# Mutating a minibinder against a molybdate-binding protein

The target is the molybdate ABC transporter substrate-binding protein from Clostridioides difficile.

Target sequence: MSAGQKQMKALDEEKLLVSDTMKDLVKNDLVLISSADSSVSGMKDLTTDKVKKIAVGEAESVPAGKYADEVLTNLNLKDKLKDKLVFAKDVKEVLAWVQSGNADVGFVYFSDTVNNDKIKVVEKTDEKTHSPITYPVSVIKASKNVDAAKKFEEFLLSESGQKIFEEFGYKKVE

Starting binder sequence: MTVVEFIKKALAEEPYLDVVFVEDEKFVLYDPEKNEVWEYEDGVSPIAEMWKRLIKEYEEEQQ

Predicted starting complex, target first:
């Protein structure tokens, strides 16, 4: 269960939601990034001399870092890479280190890369190697007009709404 | 602050909020009276450009 799903469940347990409107709205991808001018070509390079420092968020406090830890664990790469990992306190620090060359690559969400020409996405991690990165939505029970709120939620789930989410780096729930 | 604590405080000040969206440790609340969103992440909850785009598109579809 994602962190967002836990929080949505807590709201439902407090009777704050219209429960039949709880839905997964969008997903994200965990991606390997490099500076825009890097020659790194993929995850296979992580164990080579092309990559000396890998920026990841601290798994306890940075959600993208937790997903990165899952990926590296599931690919059996944690022990091989442990001396290359440098731990950041947030995604801004991961991005800054990669942009400056203080790290050769980093793990962030795809949505963190949108409109940043100083970095590039080298590879999208395999969804099978981490927990689902899904973000839920729900109508609030206190709504003045639940039917109108449901229509706004339907718009967010519609092709038009999803297209805007996709422009900002999110993707449809399948 | 938990999302439950924040929602309860927000409802005390603005009694009607329509929709909640939760992204990891941050969340967005739609306020239909102001036609804007409230966003929370580690303190101040600024309005995100993406949500402004979503609201604008929704308004245009309602015409």
């Amino acid at each position: 269960m994602s962190a967002g799903q836990k929080q949505m469940k807590a709201l439902d347990e407090e009777k704050l939601l219209v429960s039949d409107t709880m839905k997964d709205l969008v997903k994200n991808d965990l991606v390997l990034i490099s500076s825009a001018d890097s020659s790194v070509s993929g995850m296979k390079d992580l164990t080579t001399d092309k990559v000396k420092k890998i920026a990841v968020g601290e798994a306890e406090s940075v959600p993208a870092g937790k997903y990165a830890d899952e990926v590296l664990t599931n690919l059996n790469l944690k022990d091989k890479l442990k001396d290359k990992l440098v731990f950041a306190k947030d995604v801004k620090e991961v991005l800054a280190w990669v942009q400056s060359g203080n790290a050769d690559v980093g793990f962030v969400y795809f949505s963190d890369t949108v409109n940043n020409d100083k970095i590039k996405v080298v590879e999208k991690t395999d969804e099978k190697t981490h927990s689902p990165i899904t973000y839920p939505v729900s109508v609030i029970k206190a709504s003045k007009n639940v039917d109108a709120a449901k229509k706004f939620e339907e718009f967010l789930l519609s092709e038009s709404g999803q297209k805007i989410f996709e422009e900002f780096g999110y993707k449809k729930v399948e | 602050m938990t999302v439950v604590e924040f929602i309860k405080k927000a409802l005390a000040e603005e009694p009607y909020l329509d929709v909640v969206f939760v992204e990891d440790e941050k969340f967005v609340l739609y306020d239909p009276e102001k036609n804007e969103v409230w966003e929370y992440e580690d303190g101040v909850s600024p309005i995100a450009e993406m949500w402004k785009r979503l609201i604008k598109e929704y308004e245009e579809e309602q015409q």

All structures and binding effects described here come from computation, not from measurement.

1. The starting design is the first parent, and the first mutant carries F21W and D24V. Binder F21, on the first strand, rests against target L25, V26 and Y135, while loop residue D24 touches target P63 and hydrogen-bonds to Q7 and Y109. Relative to the parent, predicted affinity is neither raised nor lowered. W21 trades target V26 for Y170, and V24 keeps only P63. Either the loop's hydrogen bonds add little or the larger ring offsets their loss. The parent stays.

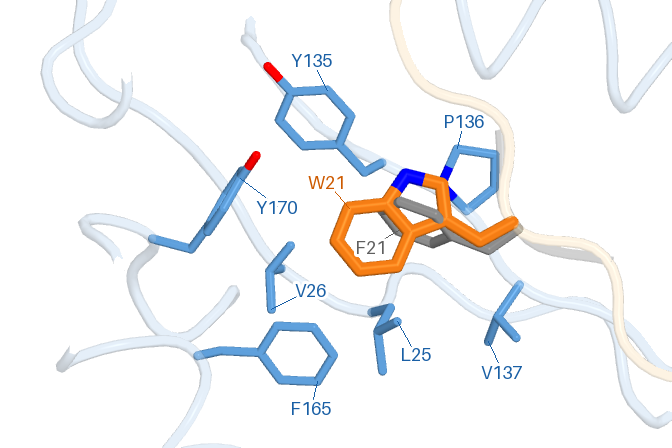
F21W, with the old side chain in gray, the new one in orange, and target residues including L25, V26, Y135 and Y170 in blue. Here and below, any dashes link polar atoms that lie close in one sampled model; the description keeps to bonds found in a majority of the models.

2. Y16K and E33D both fall in binder loops. Y16 leans on target K144, and E33 has no lasting partner on the target. Grafting the pair onto the parent leaves its modelled grip essentially unchanged. K16 still lies against target K144 despite their like charges, and D33 remains free, suggesting that position 16 does not need an aromatic ring.

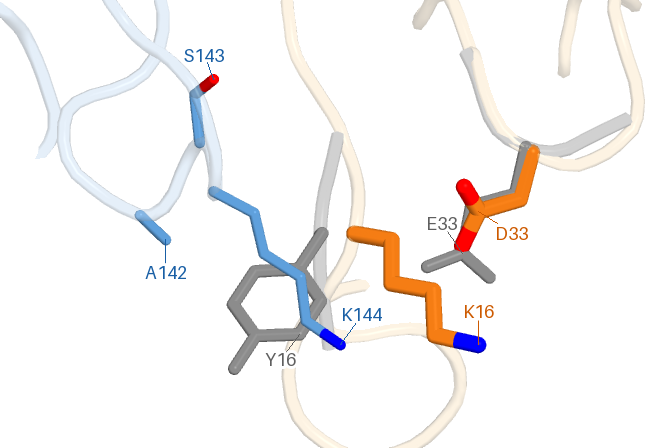
Y16K and E33D, shown with target A142, S143 and K144.

3. I7M and L11V alter the binder's first helix, where I7 touches target L11 and L16, and binder L11 touches target A142. Given these mutations, the binder is expected to bind much as before. M7 additionally reaches target I140, and V11 keeps A142. This surface seems to accept hydrophobic side chains of several shapes.

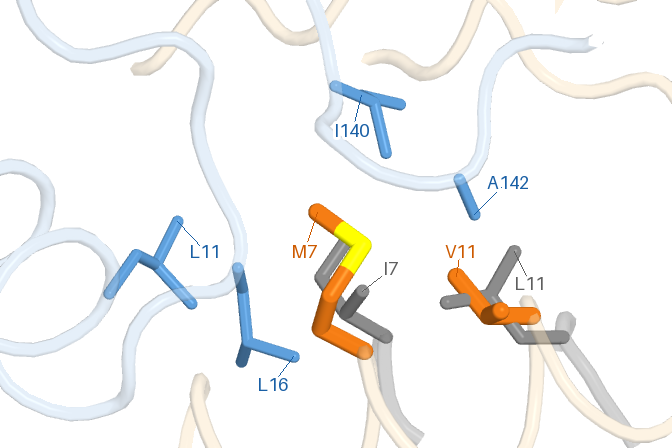
I7M and L11V beside target L11, L16, I140 and A142.

4. Consider V3T with V20A. Binder V3, in the first helix, touches target Q7 and L11; V20, on the first strand, nestles among target M8, L11, S138 and I140. Predicted affinity stays about level with the parent's. T3 keeps only target Q7, and A20 gives up its side-chain packing but retains the backbone hydrogen bond to target S138. Backbone pairing may matter more here than side-chain bulk.

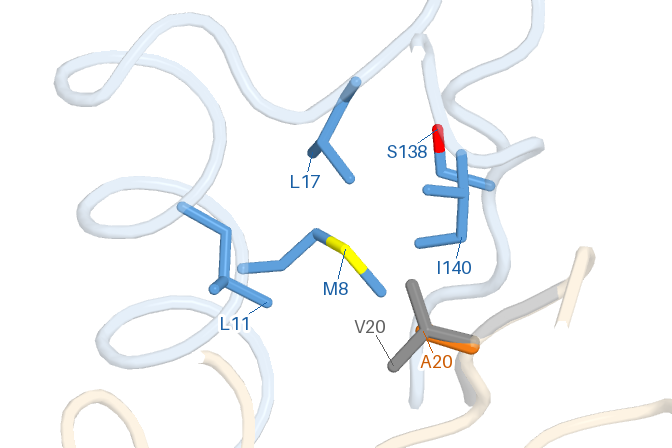
V20A among target M8, L11, L17, S138 and I140.

5. Y16T changes the binder loop residue beside target K144, and E57D shortens a second-helix side chain lying on target F155 and I164. Adding both to the parent makes no real difference to its computed grip. T16 still meets target K144, while D57 holds I164 but loses F155. That contact may be dispensable because other binder residues also cover the ring.

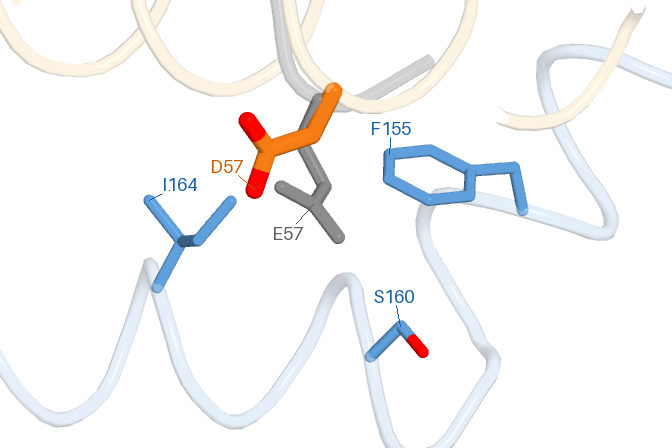
E57D near target F155, S160 and I164.

6. Next come E23D and E49Q. Binder E23, on the first strand, touches target Y135 and hydrogen-bonds to Y170; E49, in the second helix, rests on target F168. With both mutations, the binder is predicted to bind no differently. The shorter D23 loses target Y170, and Q49 only grazes F168, so neither original contact appears essential.

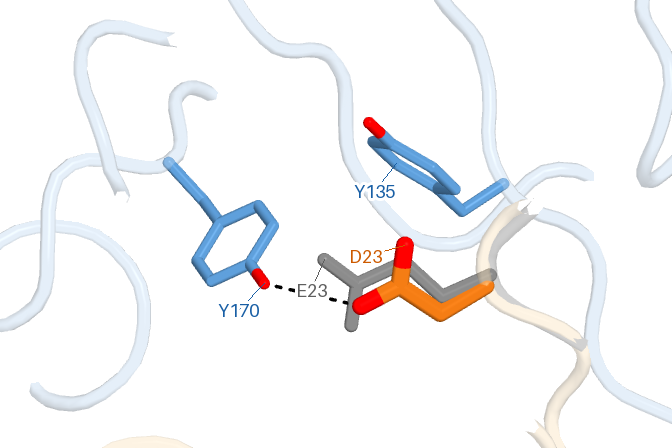
E23D beside target Y135 and Y170.

7. Consider P32M, at a binder loop position that makes no persistent contact with the target. Relative to the parent, still the starting design, predicted affinity is raised greatly. M32 settles against target A148, A149 and F152, probably because its long, flexible side chain covers a hydrophobic helix surface that proline cannot reach. Elsewhere, binder L17 gains a backbone hydrogen bond to target S143, and binder I55 meets F152, so a small adjustment of the whole fit may contribute. This mutant becomes the parent.

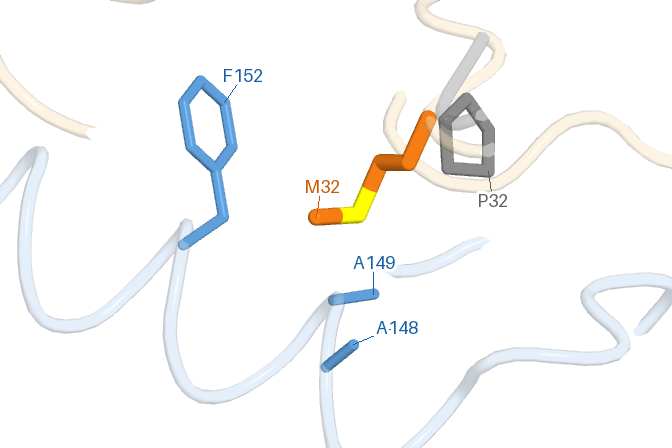
P32M beside target A148, A149 and F152.

8. K8R and R53F change one residue in each binder helix. K8 forms a salt bridge with target E14; R53 forms one with target E167 and lies on F168. Grafting them onto the parent improves its predicted grip. R8 preserves its salt bridge and adds packing against target L16, while F53 gives up E167 and stays on F168. Arginine's longer reach or the pairing of aromatic rings could be responsible, but their effects are not separated. Both mutations carry forward in the new parent.

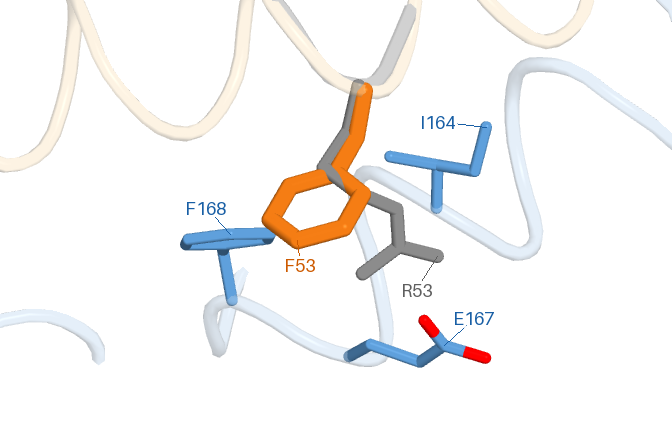
R53F near target I164, E167 and F168.

9. This mutant combines L17P and Y58F. Binder loop residue L17 shares a backbone hydrogen bond with target S143, and Y58, in the second helix, sits against target K151, F152 and F155. Given the pair, the binder is expected to bind worse. F58 keeps the same neighbors, whereas P17 touches target I140 and loses the bond to S143. Proline lacks an amide hydrogen and restricts the backbone, making it the likelier cause, though it is not tested alone. Neither mutation is kept.

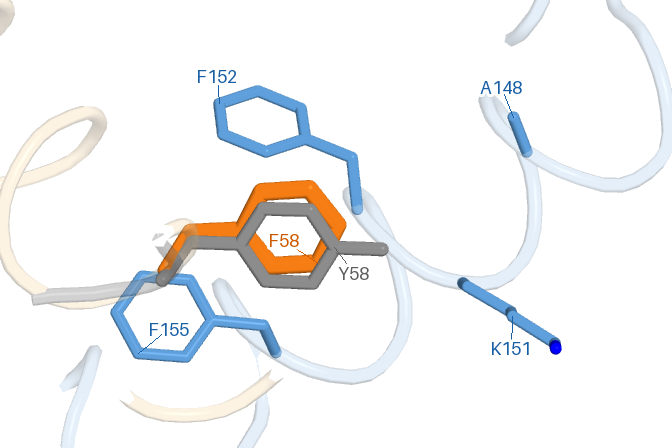
Y58F among target A148, K151, F152 and F155.

10. Consider E57K, which reverses the charge of the binder residue lying on target F155 and I164. Computed affinity is about the same as the parent's. K57 touches the same residues, suggesting that the contact uses the side chain's hydrocarbon stem and depends little on its charged tip.

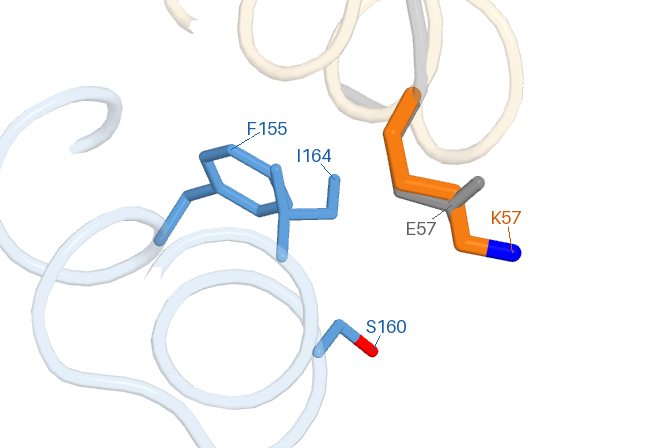
E57K beside target F155, S160 and I164.

11. E23T is paired with Y58F. Binder E23 contacts target Y135 and Y170, and Y58 contacts target K151, F152 and F155. Placing both on the parent leaves its modelled hold much as it was. T23 keeps only Y135, and F58 retains the tyrosine's packing. Neither the hydrogen bond to target Y170 nor the hydroxyl of binder Y58 seems necessary.

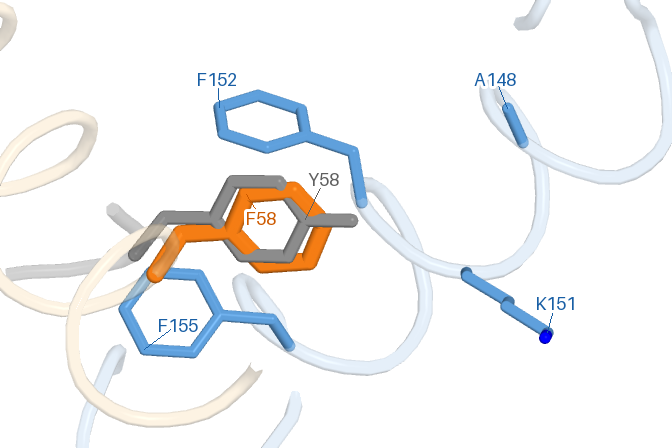
Y58F with target K151, F152 and F155.

12. V3A and E23T shorten binder side chains that touch target Q7 and L11, and target Y135 and Y170, respectively. If the binder receives both, it is predicted to bind about as well as the parent. A3 keeps the valine's partners and its backbone hydrogen bond to Q7, while T23 again loses Y170. Side-chain length appears to matter little at these positions.

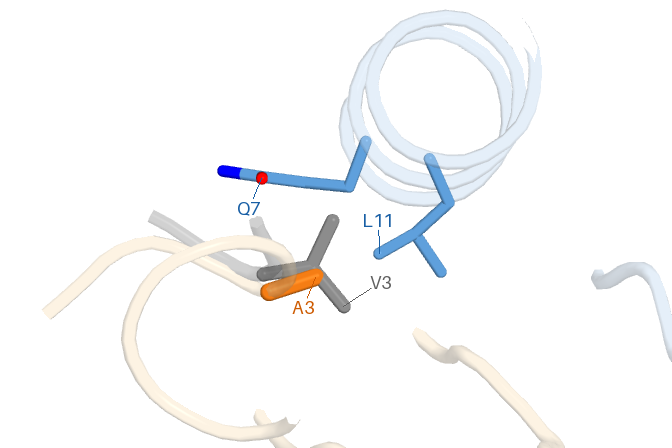
V3A beside target Q7 and L11.

13. Consider F27Y with Y58F. Binder F27, on the second strand, touches target Q7, and Y58 lies on target K151, F152 and F155. Predicted affinity is neither appreciably raised nor lowered. Y27 adds a hydrogen bond to Q7, and F58 packs as before. A new hydrogen bond often just replaces one with water, which may explain the lack of gain.

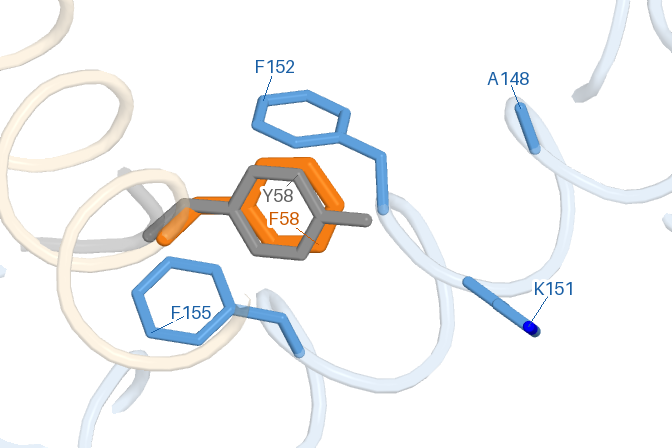
Y58F near target A148, K151, F152 and F155.

14. V4P now accompanies Y58F. Binder V4, in the first helix, rests on target A10, L11 and E14, and Y58 on target K151, F152 and F155. Grafting these onto the parent greatly loosens its predicted grip. Both new residues keep those partners, so their own contacts do not explain the drop, although binder V3 and D24 lose backbone hydrogen bonds to target Q7. Since Y58F is tolerated in mutants 11 and 13, a plausible inference is that proline disturbs the first helix or its placement. The parent stays.

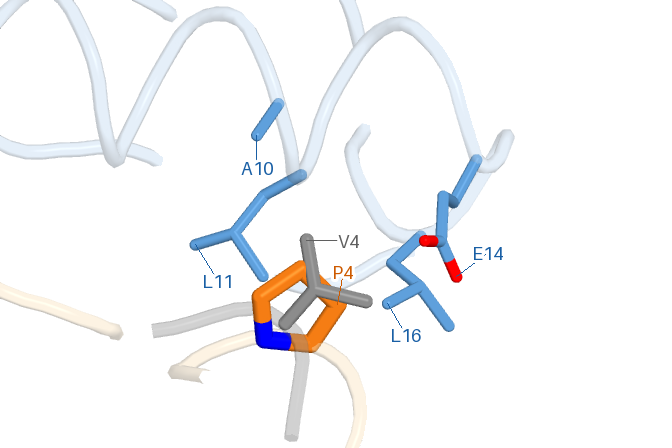
V4P among target A10, L11, E14 and L16.

15. E23L and Y30S alter the binder's first and second strands. E23 contacts target Y135 and Y170, and Y30 leans on target F152. Given these mutations, the binder is expected to bind far worse. L23 loses the hydrogen bond to Y170 but packs against target Y135, F165 and Y170, while S30 has no stable contact. Uncovering F152 is a plausible cause, since other replacements at position 23 are tolerated, but harm from the leucine cannot be excluded. Both are discarded.

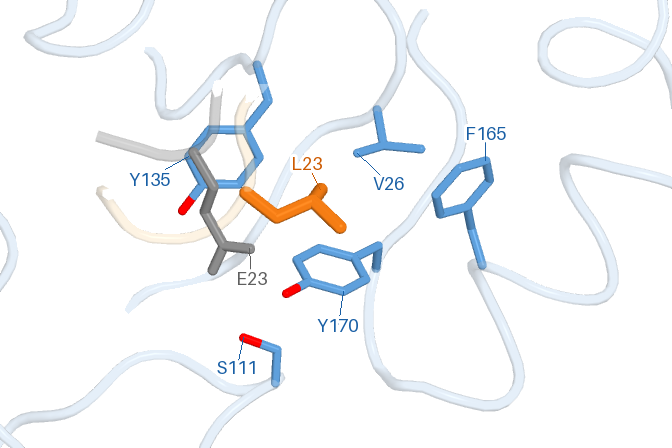
E23L near target V26, Y135, F165 and Y170.

16. Consider D18P and E23D, at opposite ends of the binder's first strand. D18 pairs its backbone with target I140 and hydrogen-bonds to S143; E23 contacts target Y135 and Y170. Relative to the parent, predicted affinity is lowered sharply. P18 keeps the I140 pairing and touches S143, but both it and binder L17 lose their hydrogen bonds to that serine. D23 still bonds to target Y170. Because E23D is tolerated in mutant 6, on an earlier parent, suspicion falls on proline distorting the entry to the strand. The pair is dropped.

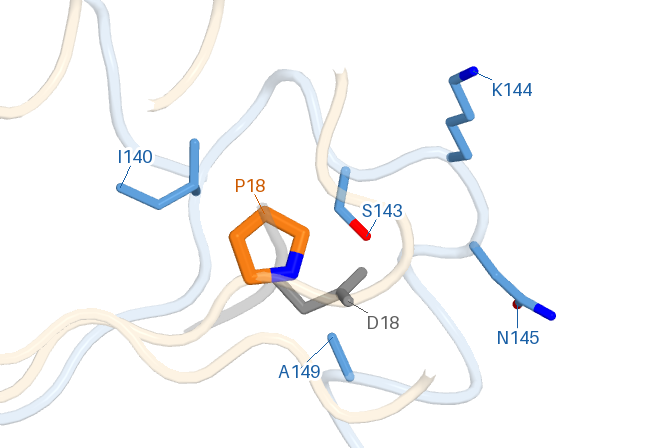
D18P beside target I140, S143, K144, N145 and A149.

17. I7V trims a residue in the binder's first helix that, in this parent, touches target L11 and I140. Introducing it leaves the computed grip practically unchanged. V7 keeps L11 and loses I140, so the longer reach apparently adds little, in keeping with the methionine in mutant 3.

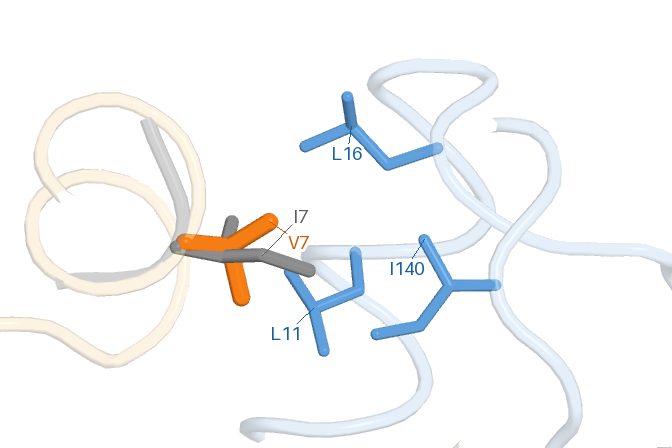
I7V near target L11, L16 and I140.

18. V3A appears alone, where binder V3 touches target Q7 and L11 and bonds to Q7 through its backbone. With alanine there, the binder is expected to bind no differently. A3 preserves all of these contacts, which suggests that they rely on atoms in or near the backbone.

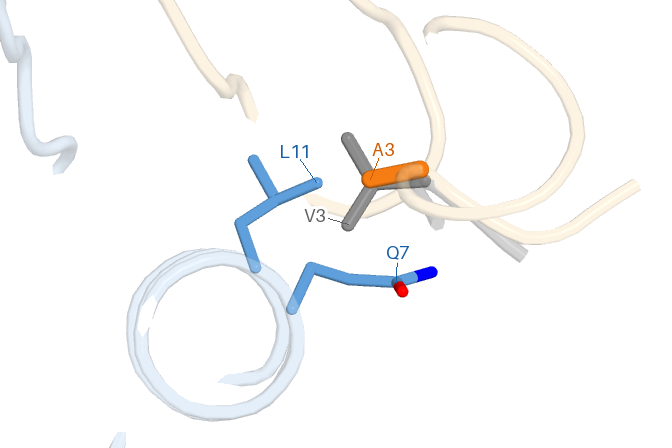
V3A with target Q7 and L11.

19. Consider R8L with Y30L. Binder R8 forms a salt bridge with target E14 and touches L16, while Y30 rests on target F152. Predicted affinity is lowered relative to the parent. L8 loses the salt bridge and only brushes L16; L30 still meets F152, though binder M32 slips off target A148. The lost charge pair, the lost aromatic ring or both could account for the decline. Neither mutation is kept.

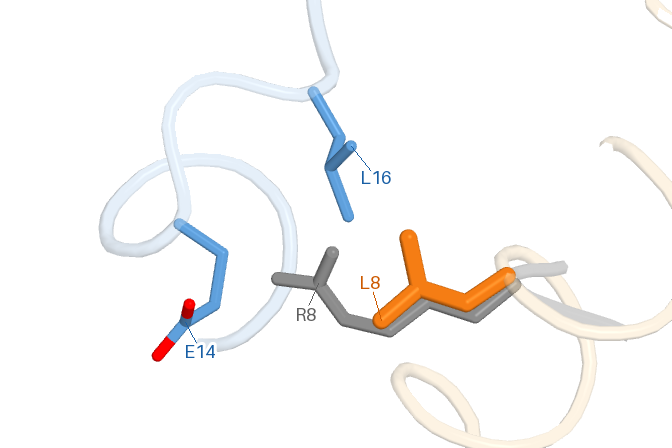
R8L beside target E14 and L16.

The best design overall is mutant 8, which carries K8R, P32M and R53F. It is predicted to bind far better than the starting design, and its interface is modelled with confidence.

Final binder sequence: MTVVEFIRKALAEEPYLDVVFVEDEKFVLYDMEKNEVWEYEDGVSPIAEMWKFLIKEYEEEQQ

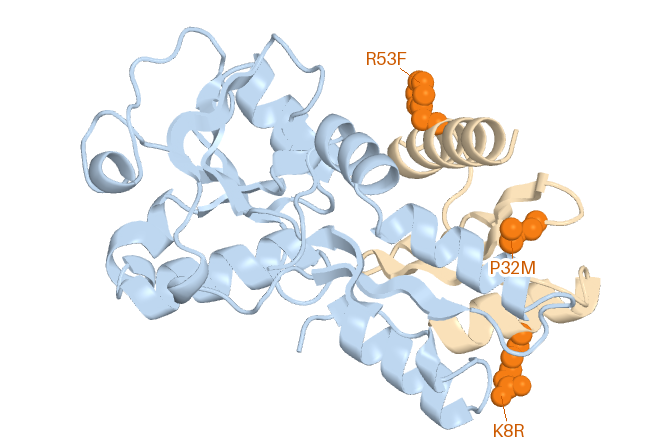
The whole final complex, with the target in pale blue, the binder in pale orange, and the side chains changed by K8R, P32M and R53F as orange spheres.

The predictions favor a binder that pairs its backbone with the target and covers the hydrophobic surfaces alongside. Binder residues 17, 18, 20 and 22 make backbone hydrogen bonds with target S143, I140, S138 and P136. The clearest gain comes from a long hydrophobic side chain, methionine, at binder position 32, reaching target A148, A149 and F152. Binder Y30, W51 and Y58 also surround F152, while binder M50 and L54 cover the region around target F165; positions 50, 51 and 54 are never varied, so their preferences remain untested. Arginine at binder position 8, facing target E14, and phenylalanine at 53, facing target F168, are favored as a pair.

Binder positions 3, 7, 16 and 57 accept the alternatives tried, and position 58 appears to take either tyrosine or phenylalanine. The predictions argue against proline at binder positions 4, 17 and 18, against removing the aromatic ring at 30, and against losing the positive charge at 8, although each of these cautions rests on mutants that also carry a second mutation.